Target, a PhoU domain-containing protein from a Thermoprotei archaeon: MELLKDIDVKSWAICFSALMKKSSELTQKLSERVENPVFKVILRVVSLEHSRIAELIKLIFEVEDVSEDAYYSSRCKKLLGEAIIDRIKQACAAAASIMASARSREDVDRLIAVLKEAHDLTKGMVLTLSKVADWPLSRLLTYVASILEQNALLVRDLLEKAFEVV

Starting nanobody, numbered sequentially along the chain: EVQLVESGGGLVQAGGSLGLSCSASGLTFYLYTMGWYRQAPGKQREFVARINFIRGTDYADTVKGRFTISRDNAKNTVYLQMNSLKPEDTAVYYCSSRYSEDKEYWGQGTLVTVSS

The predicted pose of the binder on its target:
Amino acid sequence: MELLKDIDVKSWAICFSALMKKSSELTQKLSERVENPVFKVILRVVSLEHSRIAELIKLIFEVEDVSEDAYYSSRCKKLLGEAIIDRIKQACAAAASIMASARSREDVDRLIAVLKEAHDLTKGMVLTLSKVADWPLSRLLTYVASILEQNALLVRDLLEKAFEVV
Amino acid sequence: EVQLVESGGGLVQAGGSLGLSCSASGLTFYLYTMGWYRQAPGKQREFVARINFIRGTDYADTVKGRFTISRDNAKNTVYLQMNSLKPEDTAVYYCSSRYSEDKEYWGQGTLVTVSS
Repeated sequence: MELLKDIDVKSWAICFSALMKKSSELTQKLSERVENPVFKVILRVVSLEHSRIAELIKLIFEVEDVSEDAYYSSRCKKLLGEAIIDRIKQACAAAASIMASARSREDVDRLIAVLKEAHDLTKGMVLTLSKVADWPLSRLLTYVASILEQNALLVRDLLEKAFEVV
Repeated sequence: EVQLVESGGGLVQAGGSLGLSCSASGLTFYLYTMGWYRQAPGKQREFVARINFIRGTDYADTVKGRFTISRDNAKNTVYLQMNSLKPEDTAVYYCSSRYSEDKEYWGQGTLVTVSS
């Protein structure tokens, strides 16, 4: 409770929006290199939805200008959690590596697990704040979390079938 | 064009109670830490109470247990319930709002007079 009383919620929003904007940029770039058409559409959907989430957070929190590299600043590491950011980055790097070389059902299962970790950590950042925020902020953040959940479900469904069609 | 408008000030006898309210416009109210400050004649403005976006509250020692701050995000309004009033509570009470370390908005104030 003491941490939440001192939280700079505007700075949190800048940091989280920057994280989402960076994720959108990286997934778009990866989609240009990946040849598997299911992987390509997954990456493009994630890119669009993460950009949407970045804009929603800016709107909800009155944030105007966001640099996508701000998420890694020392302030943002403190506000979002350095270990959590590092785990998200590691999971995304692993996903990119798997998508470049996936040849088996085991590779797809690993990809699903790694993407689930990144999703859960990202959604957790939003849910933690939504659980302490008052109306209407709590409801708006719950909506953002639902978008992340729907995206994750879609990605899992598509990946589970990606290597069934030969 | 942020506007903070206080109301509810007046004359009250010592030991009595008074409720202040502050209506906010031109800001995204649910994000802001809302607060009350007061200034007695010849004195510096002093902190009274504040309430943040998660309804976390903080009070000056001189008012703890007697004053209660609350907010209604649907009405864009913050309240200060003042009980067990003392002559020392006589002051102009100002509503404040803050969302960023650099921007703080103030109302014009409402006078509270506590007679003995």

All structures and binding effects described here came from computation, not from measurement.

## Variant 1

Gly56→Ser was examined in CDR2 of the starting nanobody. Predicted binding was enhanced, and this variant became the reference. Glycine had made no steady contact, whereas serine brushed target Lys5. So light a touch hardly explained the gain, although replacing a flexible glycine may have steadied the loop.

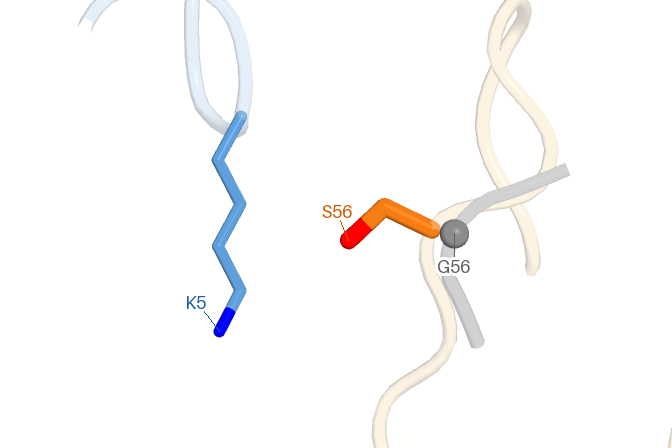
Gly56→Ser beside target Lys5, with the old side chain in gray, the new one in orange and target residues in blue. These views use one predicted model apiece and draw its polar contacts as dashes; some don't hold up in repeat predictions, and the text doesn't count them.

## Variant 2

Thr28→Arg/Tyr32→Arg/Lys103→Pro seemed to help modelled binding, and all three mutations were carried forward. In CDR1, Thr28 had rested against target Glu62 and hydrogen-bonded to it. Arg28 stayed against Glu62, with a backbone hydrogen bond, and also bonded to the target's Leu59 backbone. Binder position 32 only grazed Glu62 before and after, and CDR3 position 103 stayed clear of the target. Binder Asp102 came near the like-charged Glu62. No single mutation could be credited.

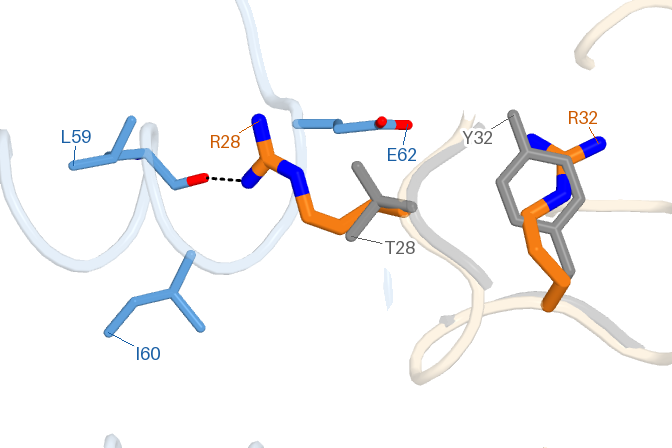
Thr28→Arg and Tyr32→Arg with target Leu59, Ile60 and Glu62.

## Variant 3

Following Tyr30→Gly, the target was predicted to be bound far worse than by the reference, which was kept. This CDR1 tyrosine had lain against target Pro136 and Leu137 while hydrogen-bonding to the Ile60 backbone. Glycine did neither, although binder Arg28 picked up a bond to that backbone. Farther away, binder Arg55 lost its packing on target Asp134, and framework Asn73 lost its bond to the target's Trp135 backbone. The tyrosine apparently helped seat the wider interface.

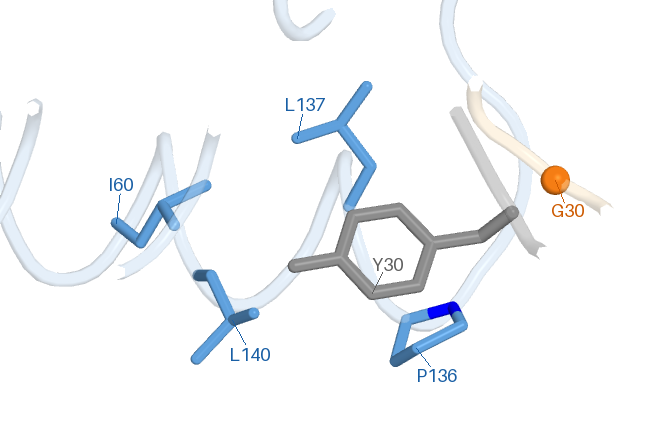
Tyr30→Gly with target Ile60, Pro136, Leu137 and Leu140.

## Variant 4

Tyr99→Phe, in CDR3, amounted to a downgrade in predicted binding and was dropped. Tyrosine had pressed against target Lys10 and Phe61 and hydrogen-bonded to the Phe61 backbone. Phenylalanine kept only the Lys10 contact. Since the two differ by just a hydroxyl, that group probably both supplied the bond and held the ring against Phe61.

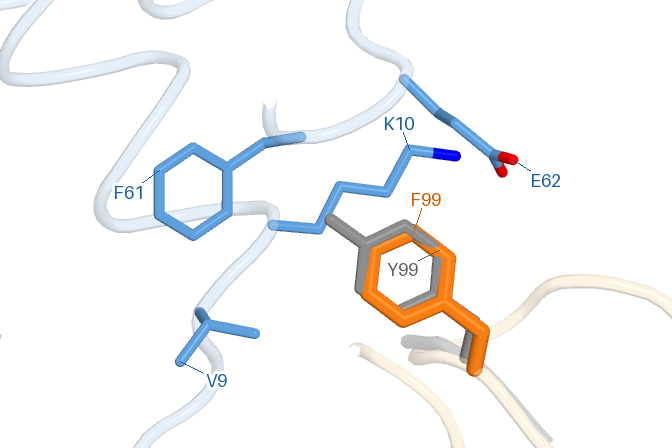
Tyr99→Phe with target Val9, Lys10, Phe61 and Glu62.

## Variant 5

Leu27→Ile/Ser56→Asp/Tyr99→Val was examined next. Computed binding was greatly diminished, and the reference stood. The variant could not be placed reliably on the target, so its contacts were unknown. Binder Leu27 and Ser56 had only skimmed target Glu62 and Lys5, respectively. Valine lacked both the ring and the hydroxyl of Tyr99, making it a plausible cause, though not an isolated one.

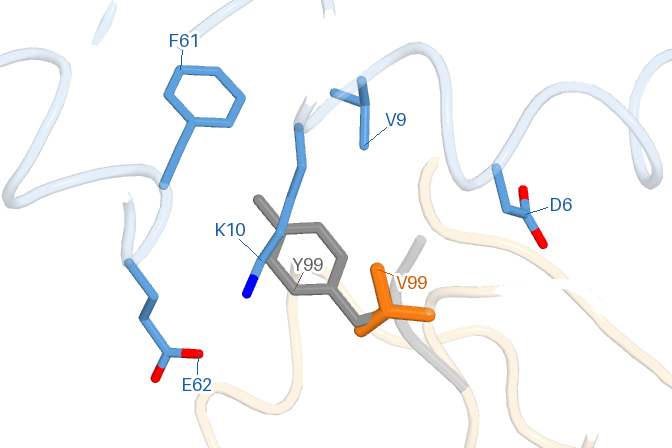
Tyr99→Val with target Val9, Lys10, Phe61 and Glu62.

## Variant 6

Leu31→Lys/Ser56→Tyr/Ser100→Gln appeared to hurt predicted binding severely and was discarded. No dependable binding position emerged. In the reference, CDR1 Leu31 lay against target Phe61 and Glu62, while CDR3 Ser100 hydrogen-bonded to target Asp8 and touched Lys10. A charge beside Phe61, or extra bulk at either serine position, could have been responsible.

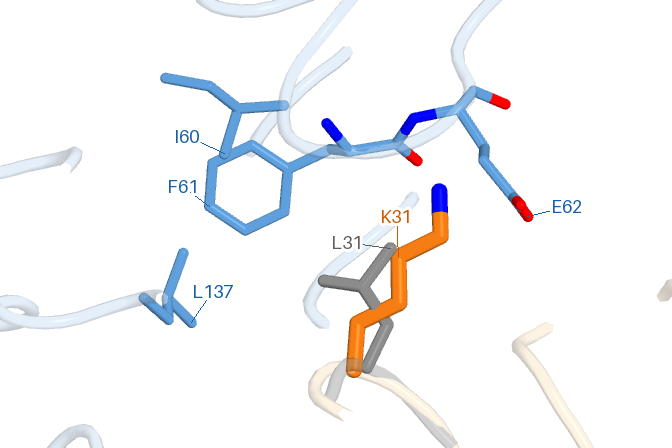
Leu31→Lys, with the variant laid onto the earlier design's pose, near target Ile60, Phe61, Glu62 and Leu137.

## Variant 7

After Leu27→His, the target was expected to be bound about as well as by the reference, so leucine stayed. Both side chains merely grazed target Glu62, suggesting that this CDR1 position was peripheral. Binder Asp102 no longer sat near Glu62, but relief of that like-charge pairing brought no evident benefit.

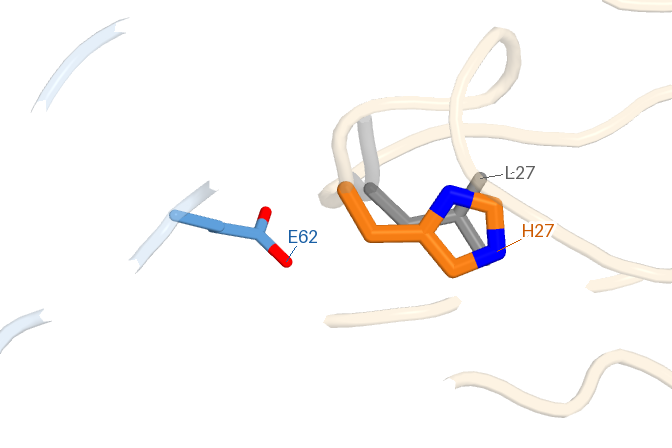
Leu27→His beside target Glu62.

## Variant 8

Tyr30→Arg was a large downgrade in modelled binding and was not kept. Arginine still touched target Pro136, but lost Leu137 and hydrogen-bonded to the backbone of Trp135 instead of Ile60. As with glycine, binder Arg28, Arg55 and Asn73 lost contacts with target Glu62, Asp134 and Trp135, respectively. A flexible, charged side chain seemed a poor substitute for a ring on this hydrophobic patch.

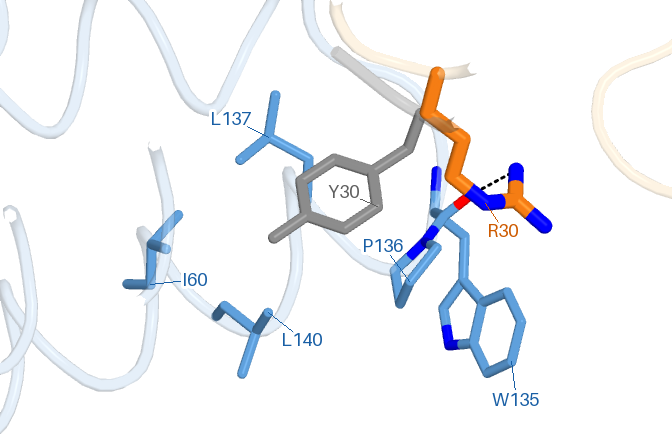
Tyr30→Arg with target Ile60, Trp135, Pro136 and Leu137.

## Variant 9

Arg28→Tyr was examined on its own. Predicted binding was essentially unaffected, and the reference was retained. Tyrosine still leaned on target Glu62 but lost arginine's hydrogen bonds to that residue and to the Leu59 backbone. Binder Leu31 also slipped off Glu62. These contacts appeared to be dispensable.

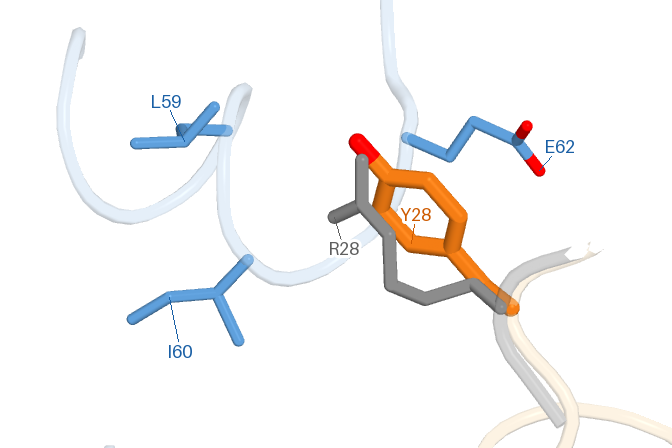
Arg28→Tyr with target Leu59, Ile60 and Glu62.

## Variant 10

Asn52→Ser/Ser100→Tyr/Asp102→Arg seemed very harmful to computed binding and was set aside. The model offered no trustworthy arrangement of the complex. In the reference, CDR2 Asn52 hydrogen-bonded to the target's Lys5 backbone, Ser100 bonded to target Asp8, and Asp102 formed a salt bridge with target Lys10. All three interactions were put at risk, and Arg102 might have repelled Lys10, but the effects could not be separated.

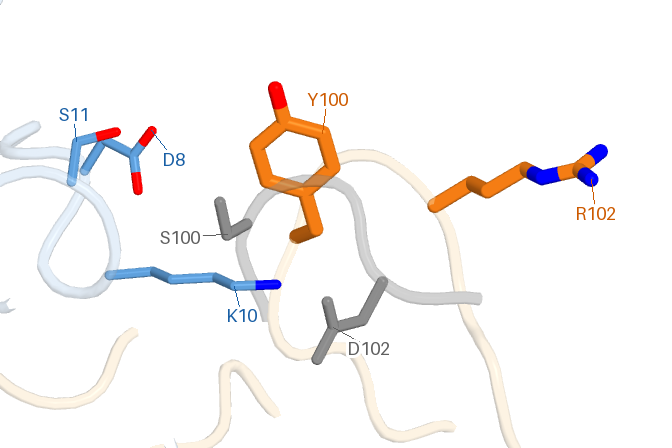
Ser100→Tyr and Asp102→Arg with target Asp8, Lys10 and Ser11.

## Variant 11

With Leu27→Val/Tyr30→Phe/Ser100→Ile, the target was predicted to be bound much worse than by the reference, which remained in place. Phe30 preserved the packing on target Pro136 and Leu137 but not the bond to the Ile60 backbone. Ile100 touched target Asp8 and Lys10 without serine's hydrogen bond. Val27 made no steady contact, and binder Leu31 lost target Glu62. Removing the hydroxyls was a likely cause, although neither loss was tested alone.

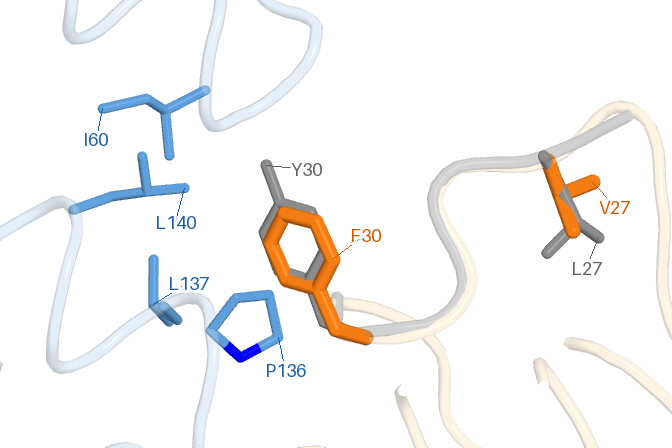
Tyr30→Phe and Leu27→Val with target Ile60, Pro136, Leu137 and Leu140.

## Variant 12

Tyr30→Met/Arg55→Lys/Tyr99→Asp counted as a steep downgrade in predicted binding and was abandoned. Its placement on the target was too uncertain to read contacts from. Lysine kept the positive charge with which CDR2 Arg55 had paired with target Asp134. The loss of both tyrosines, each already sensitive to mutation alone, was the likelier explanation.

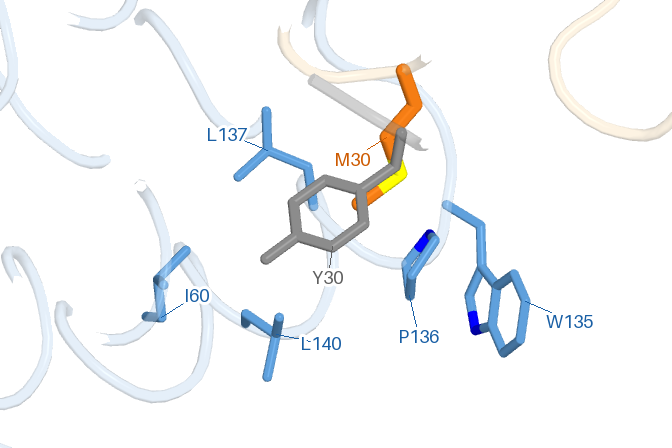
Tyr30→Met with target Ile60, Trp135, Pro136 and Leu137.

## Variant 13

Ile54→Ala was examined in CDR2. Modelled binding was enhanced, and the variant became the new reference. Isoleucine had touched target Val132, whereas alanine reached both Val132 and Lys5. The neighbouring binder Phe53 gave up target Leu137 but gained Lys5, Val132 and Ala133, while binder Arg28 lost its backbone bond to target Glu62. The smaller side chain probably let the loop settle closer and reseat the Phe53 ring.

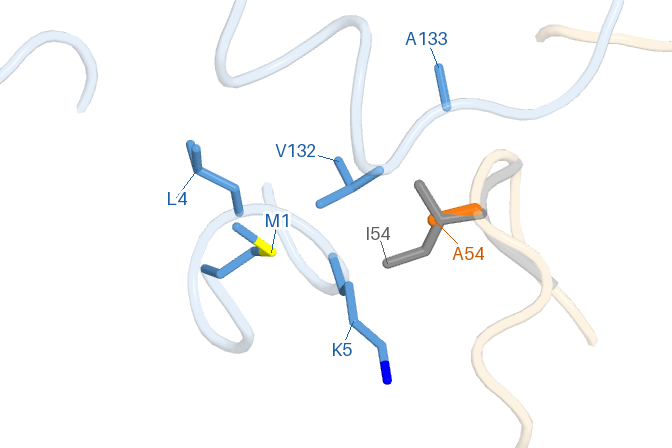
Ile54→Ala with target Leu4, Lys5, Val132 and Ala133.

## Variant 14

Arg28→Thr/Tyr30→Phe/Ala54→Ile appeared to weaken predicted binding sharply and was not adopted. Thr28 hydrogen-bonded to target Glu62 but lost arginine's packing and salt bridge there, along with the Leu59 bond. Phe30 again kept its hydrophobic contacts without bonding to target Ile60. Ile54 touched target Lys5 and Val132, yet binder Phe53 reverted to its earlier contacts. Undoing the alanine presumably cost something, and the missing Tyr30 hydroxyl may have added to it.

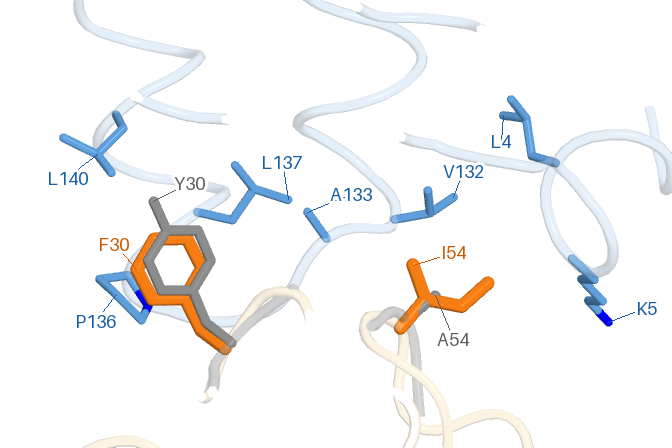
Tyr30→Phe and Ala54→Ile with target Lys5, Val132, Ala133, Pro136 and Leu137.

## Variant 15

Following Ala54→Val, the target was expected to be bound worse than by the reference, so alanine was kept. Valine touched target Lys5 and Val132, just as alanine had. Binder Phe53, however, lost Lys5, Val132 and Ala133 and returned to target Leu137. Both branched side chains thus produced the same shift, suggesting that position 54 mattered chiefly through the room it left for its neighbour.

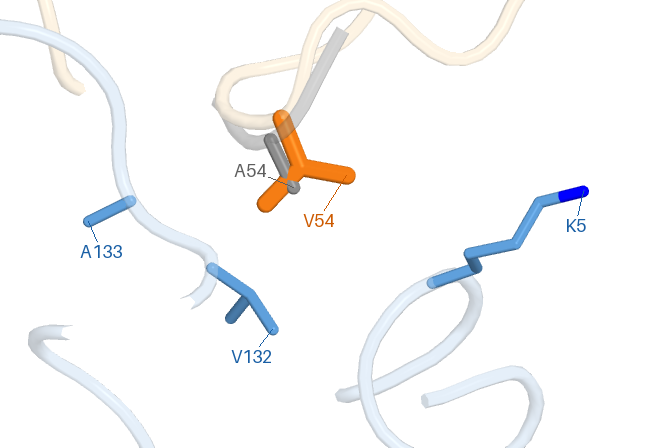
Ala54→Val with target Lys5, Val132 and Ala133.

## Variant 16

Arg28→Thr alone was a roughly neutral mutation for computed binding, and the reference did not change. Threonine lay against target Glu62 and hydrogen-bonded to it, without the salt bridge or the Leu59 bond. Framework Ala74 gained contact with target Trp135. This reversion suggested that the loss in variant 14 came from the other mutations, and cast doubt on Arg28 as the source of the gain in variant 2.

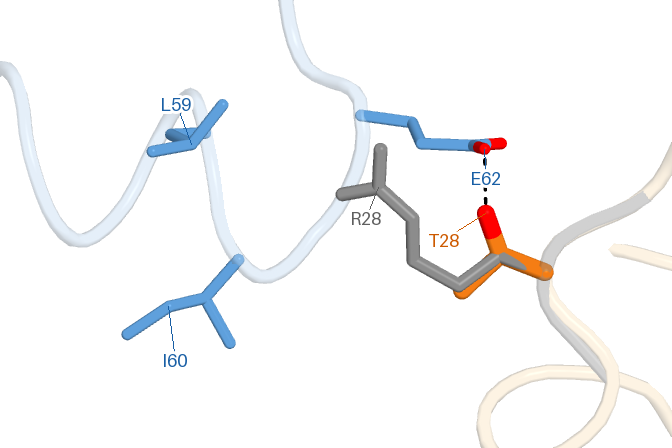
Arg28→Thr with target Leu59, Ile60 and Glu62.

## Variant 17

Arg28→Ser seemed to matter little for predicted binding, and arginine remained. Serine kept only a hydrogen bond to target Glu62, giving up the packing, the salt bridge and the Leu59 bond. Together with tyrosine and threonine, it indicated that this position required neither a positive charge nor a particular size.

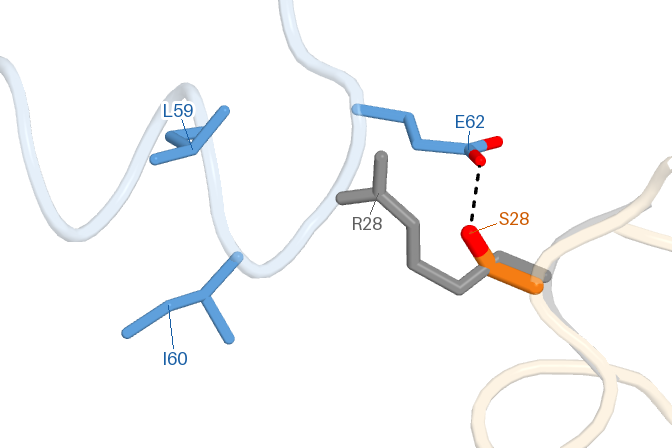
Arg28→Ser with target Leu59, Ile60 and Glu62.

## Variant 18

After Tyr30→Asp/Asn52→Asp/Ser56→Asn, the target was predicted to be bound far worse than by the reference, and the variant was dropped. No credible docked position was found. In the reference, Asn52 bonded to the target's Lys5 backbone, and Ser56 by now rested on Lys5 and hydrogen-bonded to target Asp6. Aspartate at 52 would have lacked asparagine's side-chain donor, and at 30 would have brought a charge to a hydrophobic patch. Neither effect was isolated.

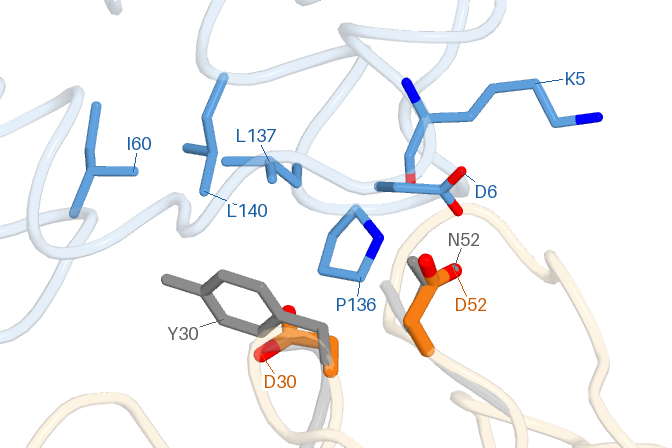
Tyr30→Asp and Asn52→Asp, with the variant laid onto the earlier design's pose, near target Lys5, Asp6, Ile60, Pro136 and Leu137.

## Overall best design

The best design was variant 13, carrying Thr28→Arg/Tyr32→Arg/Ile54→Ala/Gly56→Ser/Lys103→Pro. Its predicted binding was far better than that of the starting nanobody, and its interface was modelled with confidence.

Final sequence: EVQLVESGGGLVQAGGSLGLSCSASGLRFYLRTMGWYRQAPGKQREFVARINFARSTDYADTVKGRFTISRDNAKNTVYLQMNSLKPEDTAVYYCSSRYSEDPEYWGQGTLVTVSS

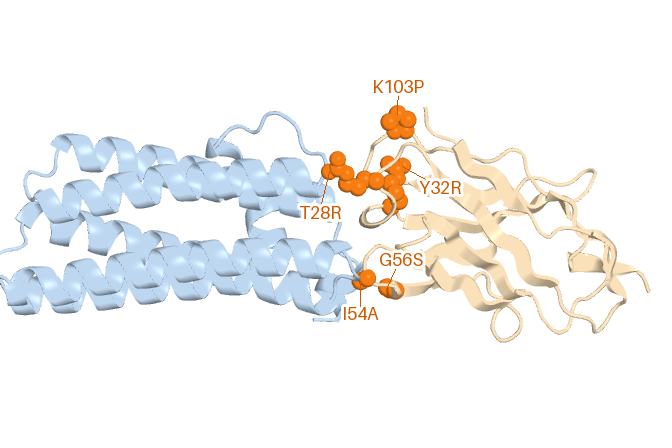
The whole final complex, with the target in pale blue, the binder in pale orange and the side chains that differ from the start as orange spheres.

## What the predictions favored

The predictions favored tyrosine at binder positions 30 and 99, each combining ring packing with a hydrogen bond to the target backbone. Tyr30 covered target Pro136 and Leu137 and bonded to Ile60, while Tyr99 lay on target Lys10 and Phe61 and bonded to Phe61. Every variant that replaced either one fared worse, even with phenylalanine, although Phe30 was never tested alone.

In CDR2, they favored serine over glycine at 56 and a small alanine at 54. Alanine apparently let binder Phe53 spread across target Lys5, Ile7, Val9, Leu129, Val132 and Ala133, with a backbone hydrogen bond to Asp134.

Around this core, the best model used a hydrophobic Leu31 against target Phe61, hydrogen bonds from Asn52 and Ser100 to target Lys5 and Asp8, and salt bridges from Arg55 and Asp102 to target Asp134 and Lys10. Framework Asn73 bonded to target Asp134 and Trp135. None of these binder residues was mutated alone, so their individual importance remained uncertain.

Binder positions 27 and 28 tolerated the single mutations tried. The predictions argued mainly against removing either tyrosine's ring or hydroxyl, placing a charge at position 30, or crowding position 54 with a branched side chain.